Mutating a minibinder against an Acidobacteriota immunoglobulin-like domain

A tryptophan, the only one in the binding site, sits on a helix beside several exposed β-strands. It belongs to the target, a bacterial spore germination immunoglobulin-like domain-containing protein from an Acidobacteriota bacterium. All structures and binding effects described here are computed, not measured.

Target sequence: MGSLHRAAAVALFVLAAAACDWAKSTDPTPSPTPTPPPNSAHIDLTITPNPIPVKVECPAPTNPDFCLASFSPRVTVQETAGLGGRINSVEVTLRNVTLSKDESKVTLDAAWVARQAGTNRLEAKAGIAFEPVVSGYPIPAAGPRPQLRLILAVQFIDDKSNTLFPTVQADLAF

Starting 64-residue binder: MSLKEKAREFVKKYHPEFKDSDIKIKYDEDDEKYKVKLENDDDSIQIVYDEDLNFKLAMALKGR

Predicted starting complex, target first:
């Protein structure tokens, strides 16, 4: 009795599977015709986490009037329009928001990006990520922590020779 | 102390993966800073000093 019961259930599932295949009576979608590339790339930049947590070492080994701040956000560069290209440079600026001053700027060239991400090439609809580490930034040991902001600007050259300058920013969290 | 010596002491303490790396120095006229670069096989670091050779910023990038 039990063996016949299981055999009947198996046969029913096989027929249902065949019916499901037949229920796709619309032909399988033909291989898609290549979509023409768009006229320009579109780059989304993100900084994670936002705000950026800061590690503080107090006092600084070389000067007791200061502490040293360090932080290491993840930066993601995502192409979303369907046109590839290359990252030519990444500019990282640390701004003191309270004083409306840029404290310092680091420019990372294409070769640096290629070493860190394996390539400076970004294919259509692809992404790359990297983690700049800011370390040893001096802040006053006494008083309130400064309001600092990390600003990231990428120079991207797409495969139609458009130059894009996407930017993103995130505040530091002490 | 020279800028090379400052950068070497900094990486020995905070970024020992670069303790033996060659040091390349450039002056950035737009930012009015010295930019010091050290590299190993996987990673790099750029250290920024002002015109008085005071430390301003270090940025390491970790590769994959």
């Amino acid at each position: 009795m039990g063996s016949l019961h299981r055999a009947a259930a198996v046969a029913l599932f096989v027929l249902a599977a065949a019916a499901c295949d037949w229920a796709k009576s619309t032909d399988p979608t033909p291989s898609p015709t290549p979509t023409p590339p768009p006229n320009s790339a579109h780059i989304d930049l993100t900084i994670t986490p936002n705000p950026i947590p800061v590690k503080v070492e107090c006092p600084a080994p070389t000067n007791p009037d200061f502490c040293l701040a360090s932080f290491s956000p993840r930066v993601t560069v995502q192409e979303t329009a369907g046109l590839g290209g290359r990252i030519n440079s990444v500019e990282v600026t640390l701004r003191n928001v309270t004083l409306s001053k840029d404290e310092s700027k680091v420019t990372l060239d294409a070769a640096w990006v290629a070493r860190q991400a394996g390539t400076n090439r970004l294919e259509a609809k692809a992404g790359i990520a990297f983690e700049p580490v800011v370390s040893g930034y001096p802040i006053p040991a006494a008083g309130p922590r400064p309001q600092l902001r990390l600003i990231l600007a990428v120079q991207f050259i797409d495969d139609k020779s458009n130059t894009l300058f996407p930017t993103v920013q995130a505040d530091l969290a002490f | 102390m020279s800028l090379k010596e400052k950068a070497r002491e900094f990486v020995k303490k905070y970024h020992p993966e670069f303790k033996d790396s060659d040091i390349k120095i450039k002056y950035d006229e737009d930012d009015e800073k010295y930019k010091v670069k050290l590299e190993n096989d996987d990673d790099s670091i750029q250290i920024v000093y002002d015109e008085d050779l005071n430390f301003k910023l270090a940025m390491a990038l970790k590769g994959r």

The binder's fourth strand pairs with a target strand through backbone hydrogen bonds, A58 to target S135 and A60 to target V133. Each trial mutates the parent sequence, meaning the best design so far. Residues belong to the binder unless marked as the target's.

Trial 1. Q: Would dropping D42E/F55A from the panel mean missing a better binder? A: No, predicted binding declines. In the parent's loops, D42's backbone hydrogen-bonds to target Q116 and F55 rests against target G136 and P138. The variant has no reliable placement. Losing the ring may cost packing, but D42E could also contribute.

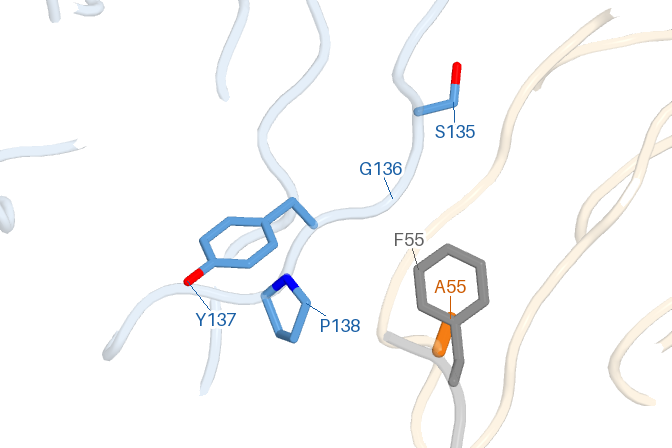
F55A near target G136 and P138, with the old side chain gray, the new one orange and target residues blue. In every panel, a dashed line is a polar contact in that particular model; the discussion ignores those that don't recur across predictions.

Trial 2. Q: After K56W/A60F, how well does this binder bind? A: Less well than before, by prediction. On the fourth strand, K56 only grazes the target, while A60 lies against target V133. Two large rings may crowd the strand pairing, though the variant's pose is too uncertain to tell.

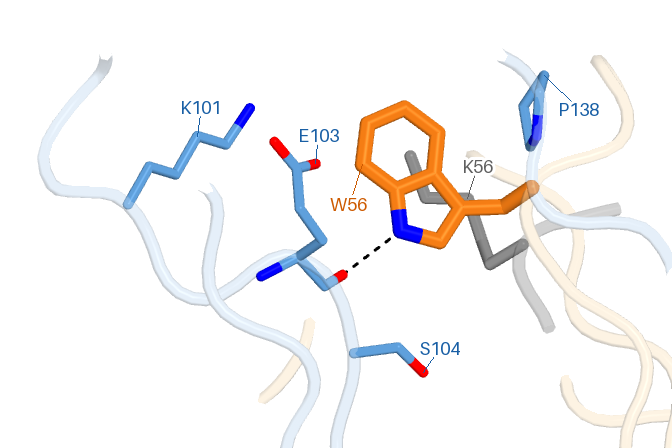
K56W near target K101, E103, S104 and P138.

Trial 3. Q: How is binding affected by D31T/L61V? A: Negatively, in the prediction. Loop residue D31 brushes target S104 and K105, while L61, in the terminal loop, nestles against target W112, Q116 and F130. Valine has less reach, but without a dependable pose neither mutation can be blamed alone.

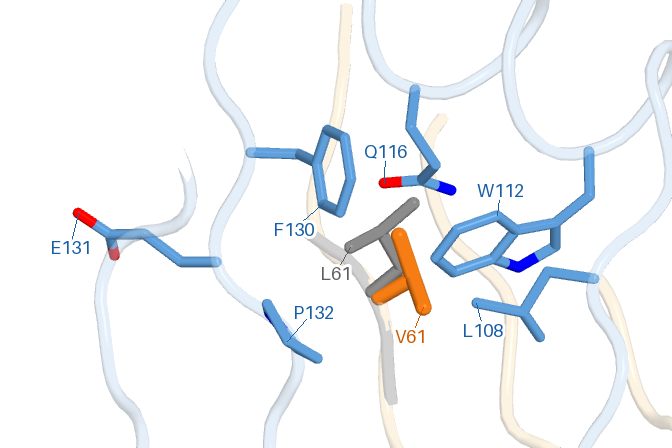
L61V laid onto the parent's pose, near target W112, Q116 and F130.

Trial 4. Q: Suppose D31Q/A60N were introduced. What would happen to binding? A: It would be expected to weaken. No clear pose emerges. Asparagine's polar amide may suit target V133 less than alanine's methyl does. However, this variant and the previous one both remove D31's charge near target K105, which offers another explanation.

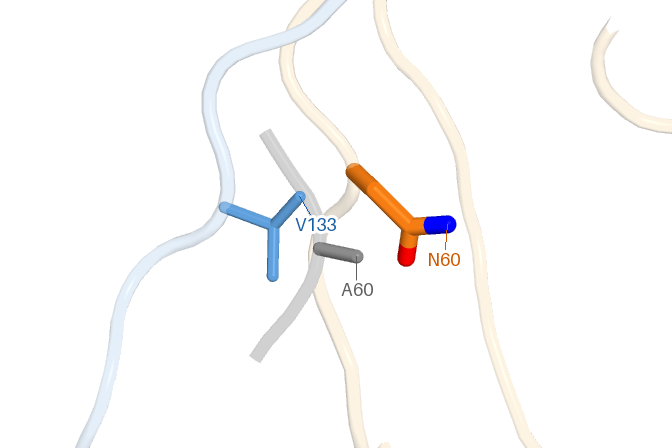
A60N beside target V133.

Trial 5. Q: Is D42W/L57N predicted to strengthen or weaken binding? A: To weaken it. L57, on the fourth strand, contacts target S104 and V134, and burying an amide there could be costly. Tryptophan might also disturb the loop where D42 bonds to target Q116. The variant's own contacts are unresolved.

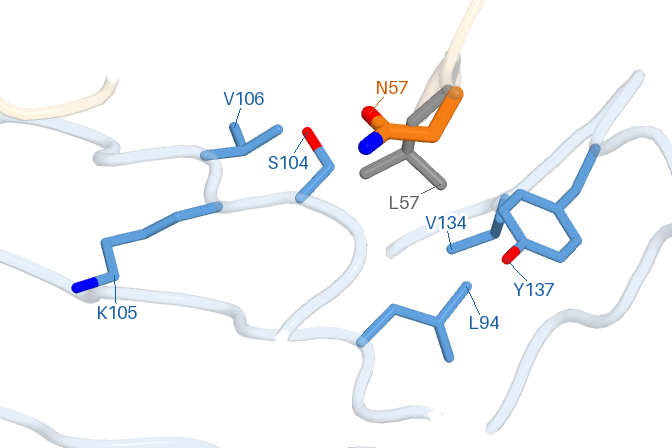
L57N laid onto the parent's pose, near target L94, S104 and V134.

Trial 6. Q: Would leaving out K33Q/L61V mean missing a better binder? A: No, predicted binding is about the same, and the parent sequence stays. Position 33, on the second strand, loses only a faint contact with target E103. V61 trades leucine's partners for target L108 and P132. Two hydrogen bonds disappear elsewhere, while R64 gains a salt bridge to target E131. Valine can evidently be tolerated, which shifts suspicion in trial 3 toward D31T.

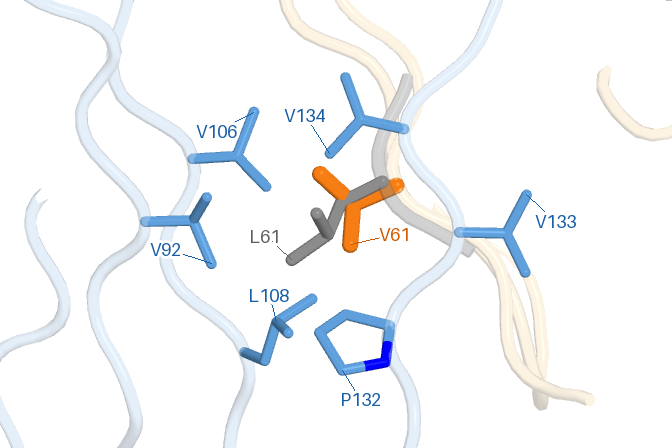
L61V near target L108 and P132, with the old binder laid onto the new pose.

Trial 7. Q: After V48L/K62R, how well does this binder bind? A: It is predicted to bind less well. V48, on the third strand, skims target S104 through V106, and loop residue K62 bonds to target Q116 through its backbone. Both replacements add size with similar chemistry. The variant cannot be placed reliably, so contacts do not explain the loss.

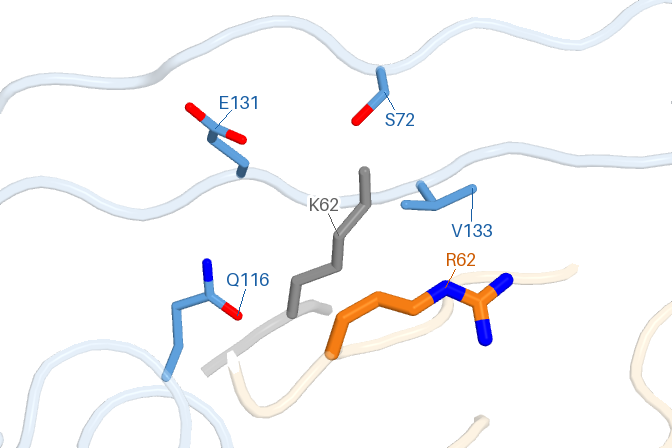
K62R near target Q116, E131 and V133.

Trial 8. Q: How is binding affected by D43N/M59V? A: Positively, by prediction, and this becomes the parent sequence. Position 43, on the third strand, stays peripheral. On the fourth, M59 touches target V92, V106, P132 and V134, of which V59 keeps only V106. Meanwhile L57 reaches target L94, L61 reaches target L108, and K37 forms a salt bridge with target D109. Compact, strand-favoring valine may let its neighbors settle closer.

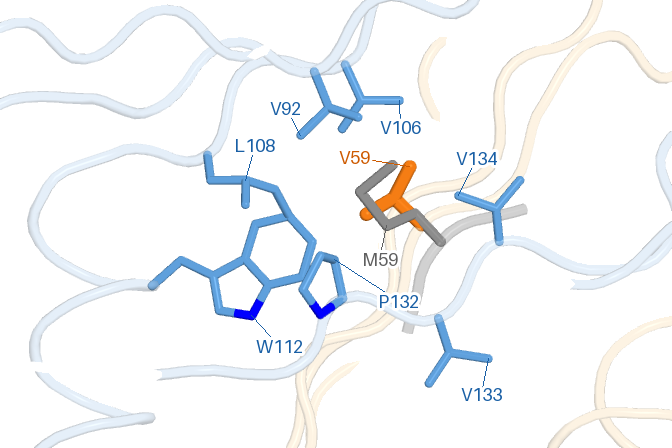
M59V among target V92, V106, P132 and V134.

Trial 9. Q: Suppose Q46T/A60T were introduced. What would happen to binding? A: It would be expected to improve, so both carry forward. On the third strand, T46 still touches target V106 but gives up target W112 and T107. T60 keeps the backbone bond to target V133 and adds packing there that alanine lacks in this parent. K62 gains a backbone bond and salt bridge to target E131. Threonine's β-branching may steady both strands.

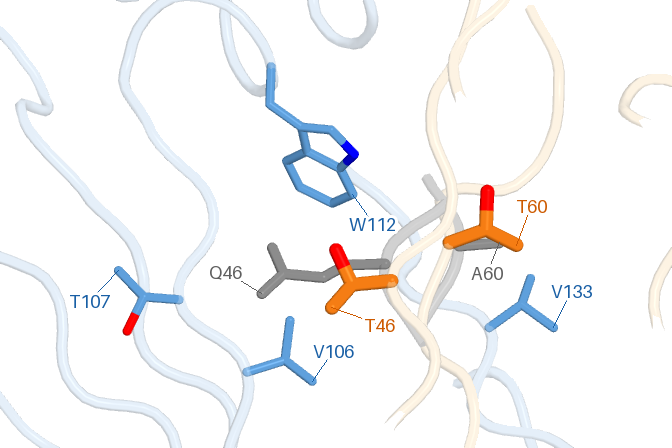
A60T and Q46T with target V106, T107, W112 and V133.

Trial 10. Q: Is K35L/T60E predicted to strengthen or weaken binding? A: To weaken it greatly. No trustworthy pose remains. Leucine's side chain cannot replace the hydrogen bond from K35, on the second strand, to the backbone of target K105. Glutamate would put a charge beside nonpolar target V133. Either could contribute.

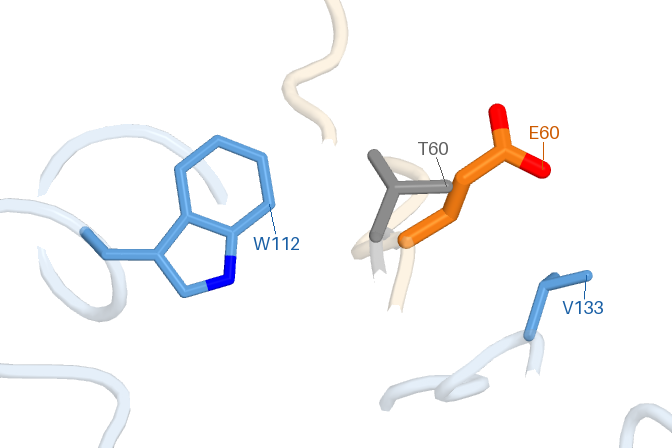
T60E near target W112 and V133.

Trial 11. Q: Would dropping K13R/D41P mean missing a better binder? A: Yes, predicted binding is far better, making this the parent sequence. On the helix, R13 touches target P61 as lysine does, and position 41 still only grazes target R115. F10 gains contact with target G136, L61 regains target L108, and N43 replaces S44 in bonding to target W112. Proline may stiffen its loop, but these modest contact changes hardly explain so large a gain.

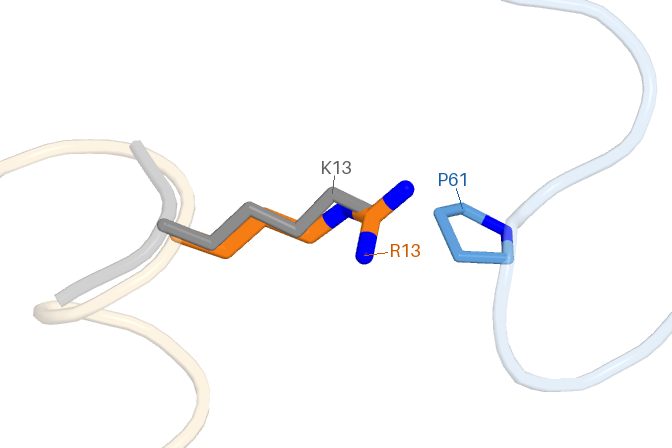
K13R beside target P61.

Trial 12. Q: After F55Q/L61G, how well does this binder bind? A: Better than before, by prediction, and both mutations are kept. Q55 replaces ring packing on target G136 with a hydrogen bond to its backbone. G61 surrenders packing on target L108, W112, Q116 and P132. However, V59 picks up target L108, E39 forms a salt bridge with target R115, and K62's backbone bonds to target Q116. Glycine may free the tail to adjust.

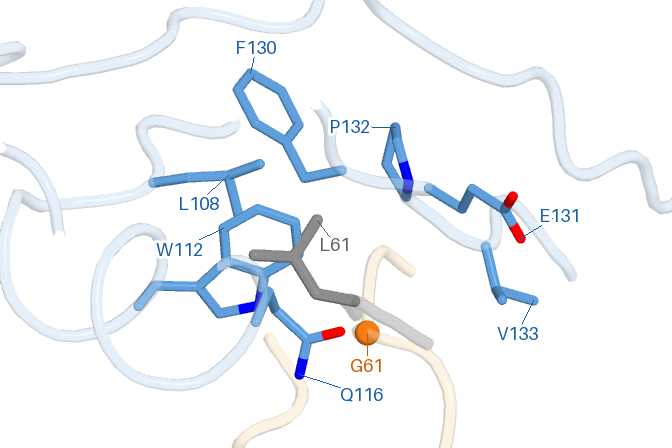
L61G near target L108, W112, Q116 and P132.

Trial 13. Q: How is binding affected by L57I/A58L? A: Negatively, in the prediction. I57 exchanges target V134 for target Y137, while L58 keeps its backbone bond to target S135 and adds packing there. On the helix, F10 and R13 lose their packing on the target, suggesting that the bulkier strand displaces them.

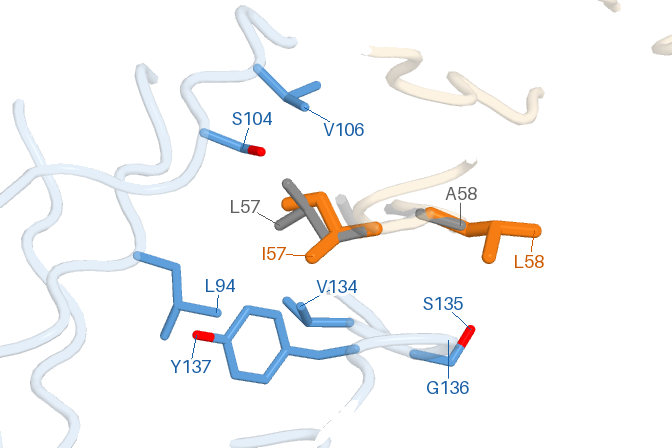
L57I and A58L near target V134, S135 and Y137.

Trial 14. Q: Suppose V48A/T60S were introduced. What would happen to binding? A: It would be expected to weaken. A48 loses valine's packing on target S104. S60 preserves the backbone bond to target V133 but no longer packs there, plausibly for want of threonine's methyl. Y14 also loses packing on target E57 and P61.

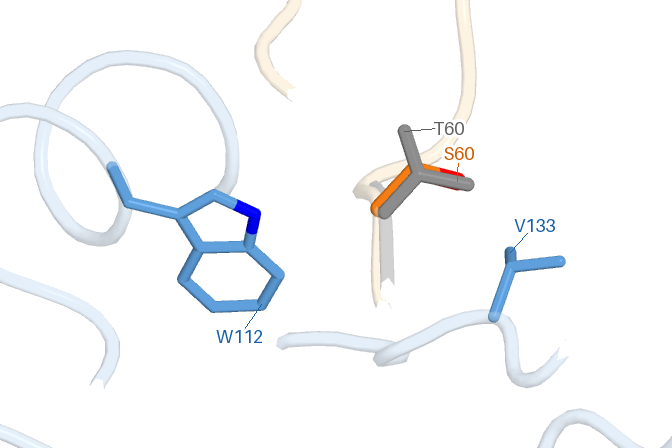
T60S near target W112 and V133.

Trial 15. Q: Is H15Y/R64K predicted to strengthen or weaken binding? A: Neither, so the parent sequence stays. In the loop after the helix, tyrosine preserves histidine's hydrogen bond to target S135. Terminal K64 loses arginine's bond to the backbone of target Q116, apparently at little cost.

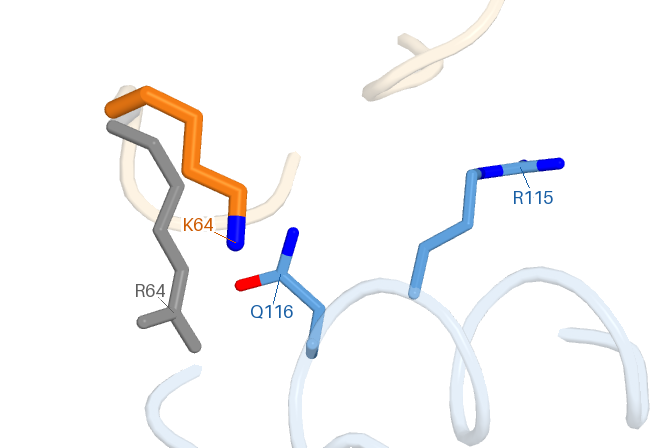
R64K near target R115 and Q116.

Trial 16. Q: Would leaving out Y14R/V59H mean missing a better binder? A: No, predicted binding falls steeply. Y14 hydrogen-bonds to target E57 and lies against target P61 and L68, while V59 meets target V106 and L108. The variant has no convincing pose, perhaps because both replacements bring polar groups to largely nonpolar patches.

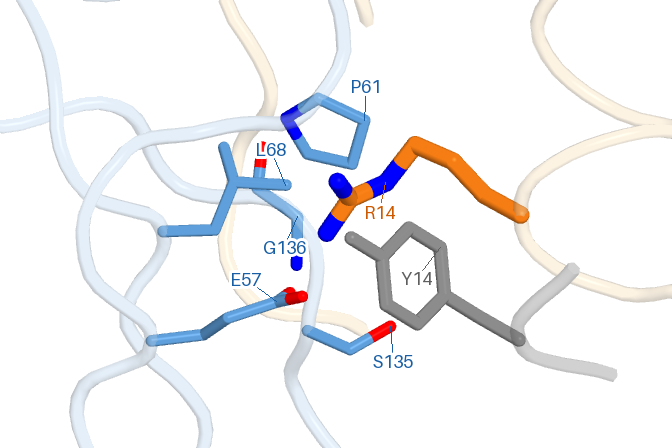
Y14R laid onto the parent's pose, near target E57, P61 and L68.

Trial 17. Q: After K35Y/L57F, how well does this binder bind? A: About as well as before, by prediction, and neither is kept. Y35 maintains the bond to the backbone of target K105. F57 retains leucine's partners and adds target L94, V106 and Y137. There seems to be room for a ring, but extra contact brings no clear gain.

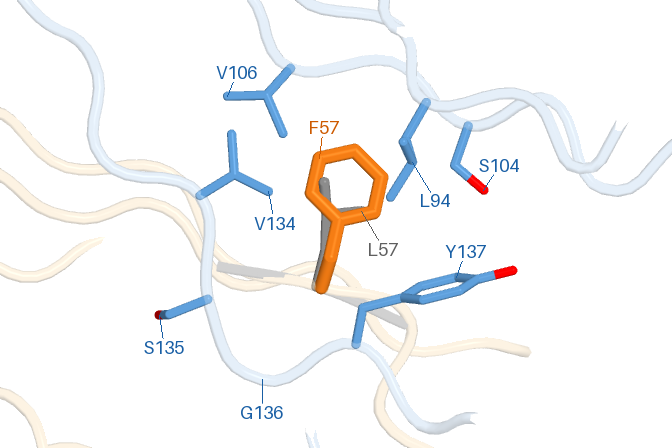
L57F among target L94, V106, V134 and Y137.

Trial 18. Q: How is binding affected by F10E/K56V? A: Very negatively, in the prediction. E10 loses phenylalanine's packing on target S135 and G136. V56 forfeits a salt bridge to target E103, though it avoids the like charge of target K101. Y14 also lets go of target E57 and L68, suggesting a loosened helix contact.

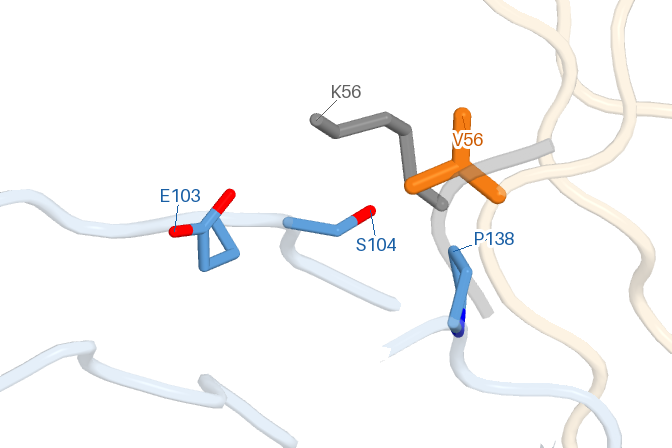
K56V near target E103, S104 and P138.

The best design comes from trial 12. It carries K13R/D41P/D43N/Q46T/F55Q/M59V/A60T/L61G and is predicted to bind far better than the start, with a confidently modelled interface.

Final sequence: MSLKEKAREFVKRYHPEFKDSDIKIKYDEDDEKYKVKLENPDNSITIVYDEDLNQKLAVTGKGR

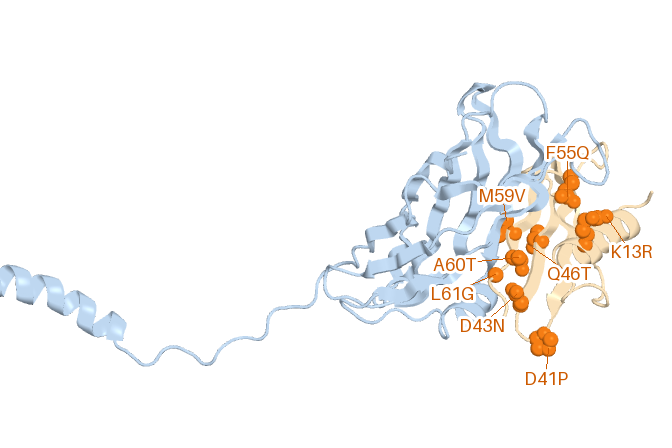
The final complex, with the target pale blue, the binder pale orange and side chains that differ from the start as orange spheres.

Because mutations come in pairs, single-position preferences are inferences. The predictions favor a fourth strand paired with target V133 and S135, carrying leucine or phenylalanine at 57, small alanine at 58, and β-branched valine and threonine at 59 and 60. T46 and V48 pack alongside, and aromatic F10 and Y14 hold the helix against the target. Around this core they favor hydrogen-bonding side chains at 15, 35 and 55, aspartate at 31, and salt bridges from E39, K56 and K62. They also favor R13 together with P41, and position 61 needs no bulk. They disfavor large or charged residues at 60, polar ones at 57 or 59, trimming 48 and 60 together, and changes that cost the helix its contacts.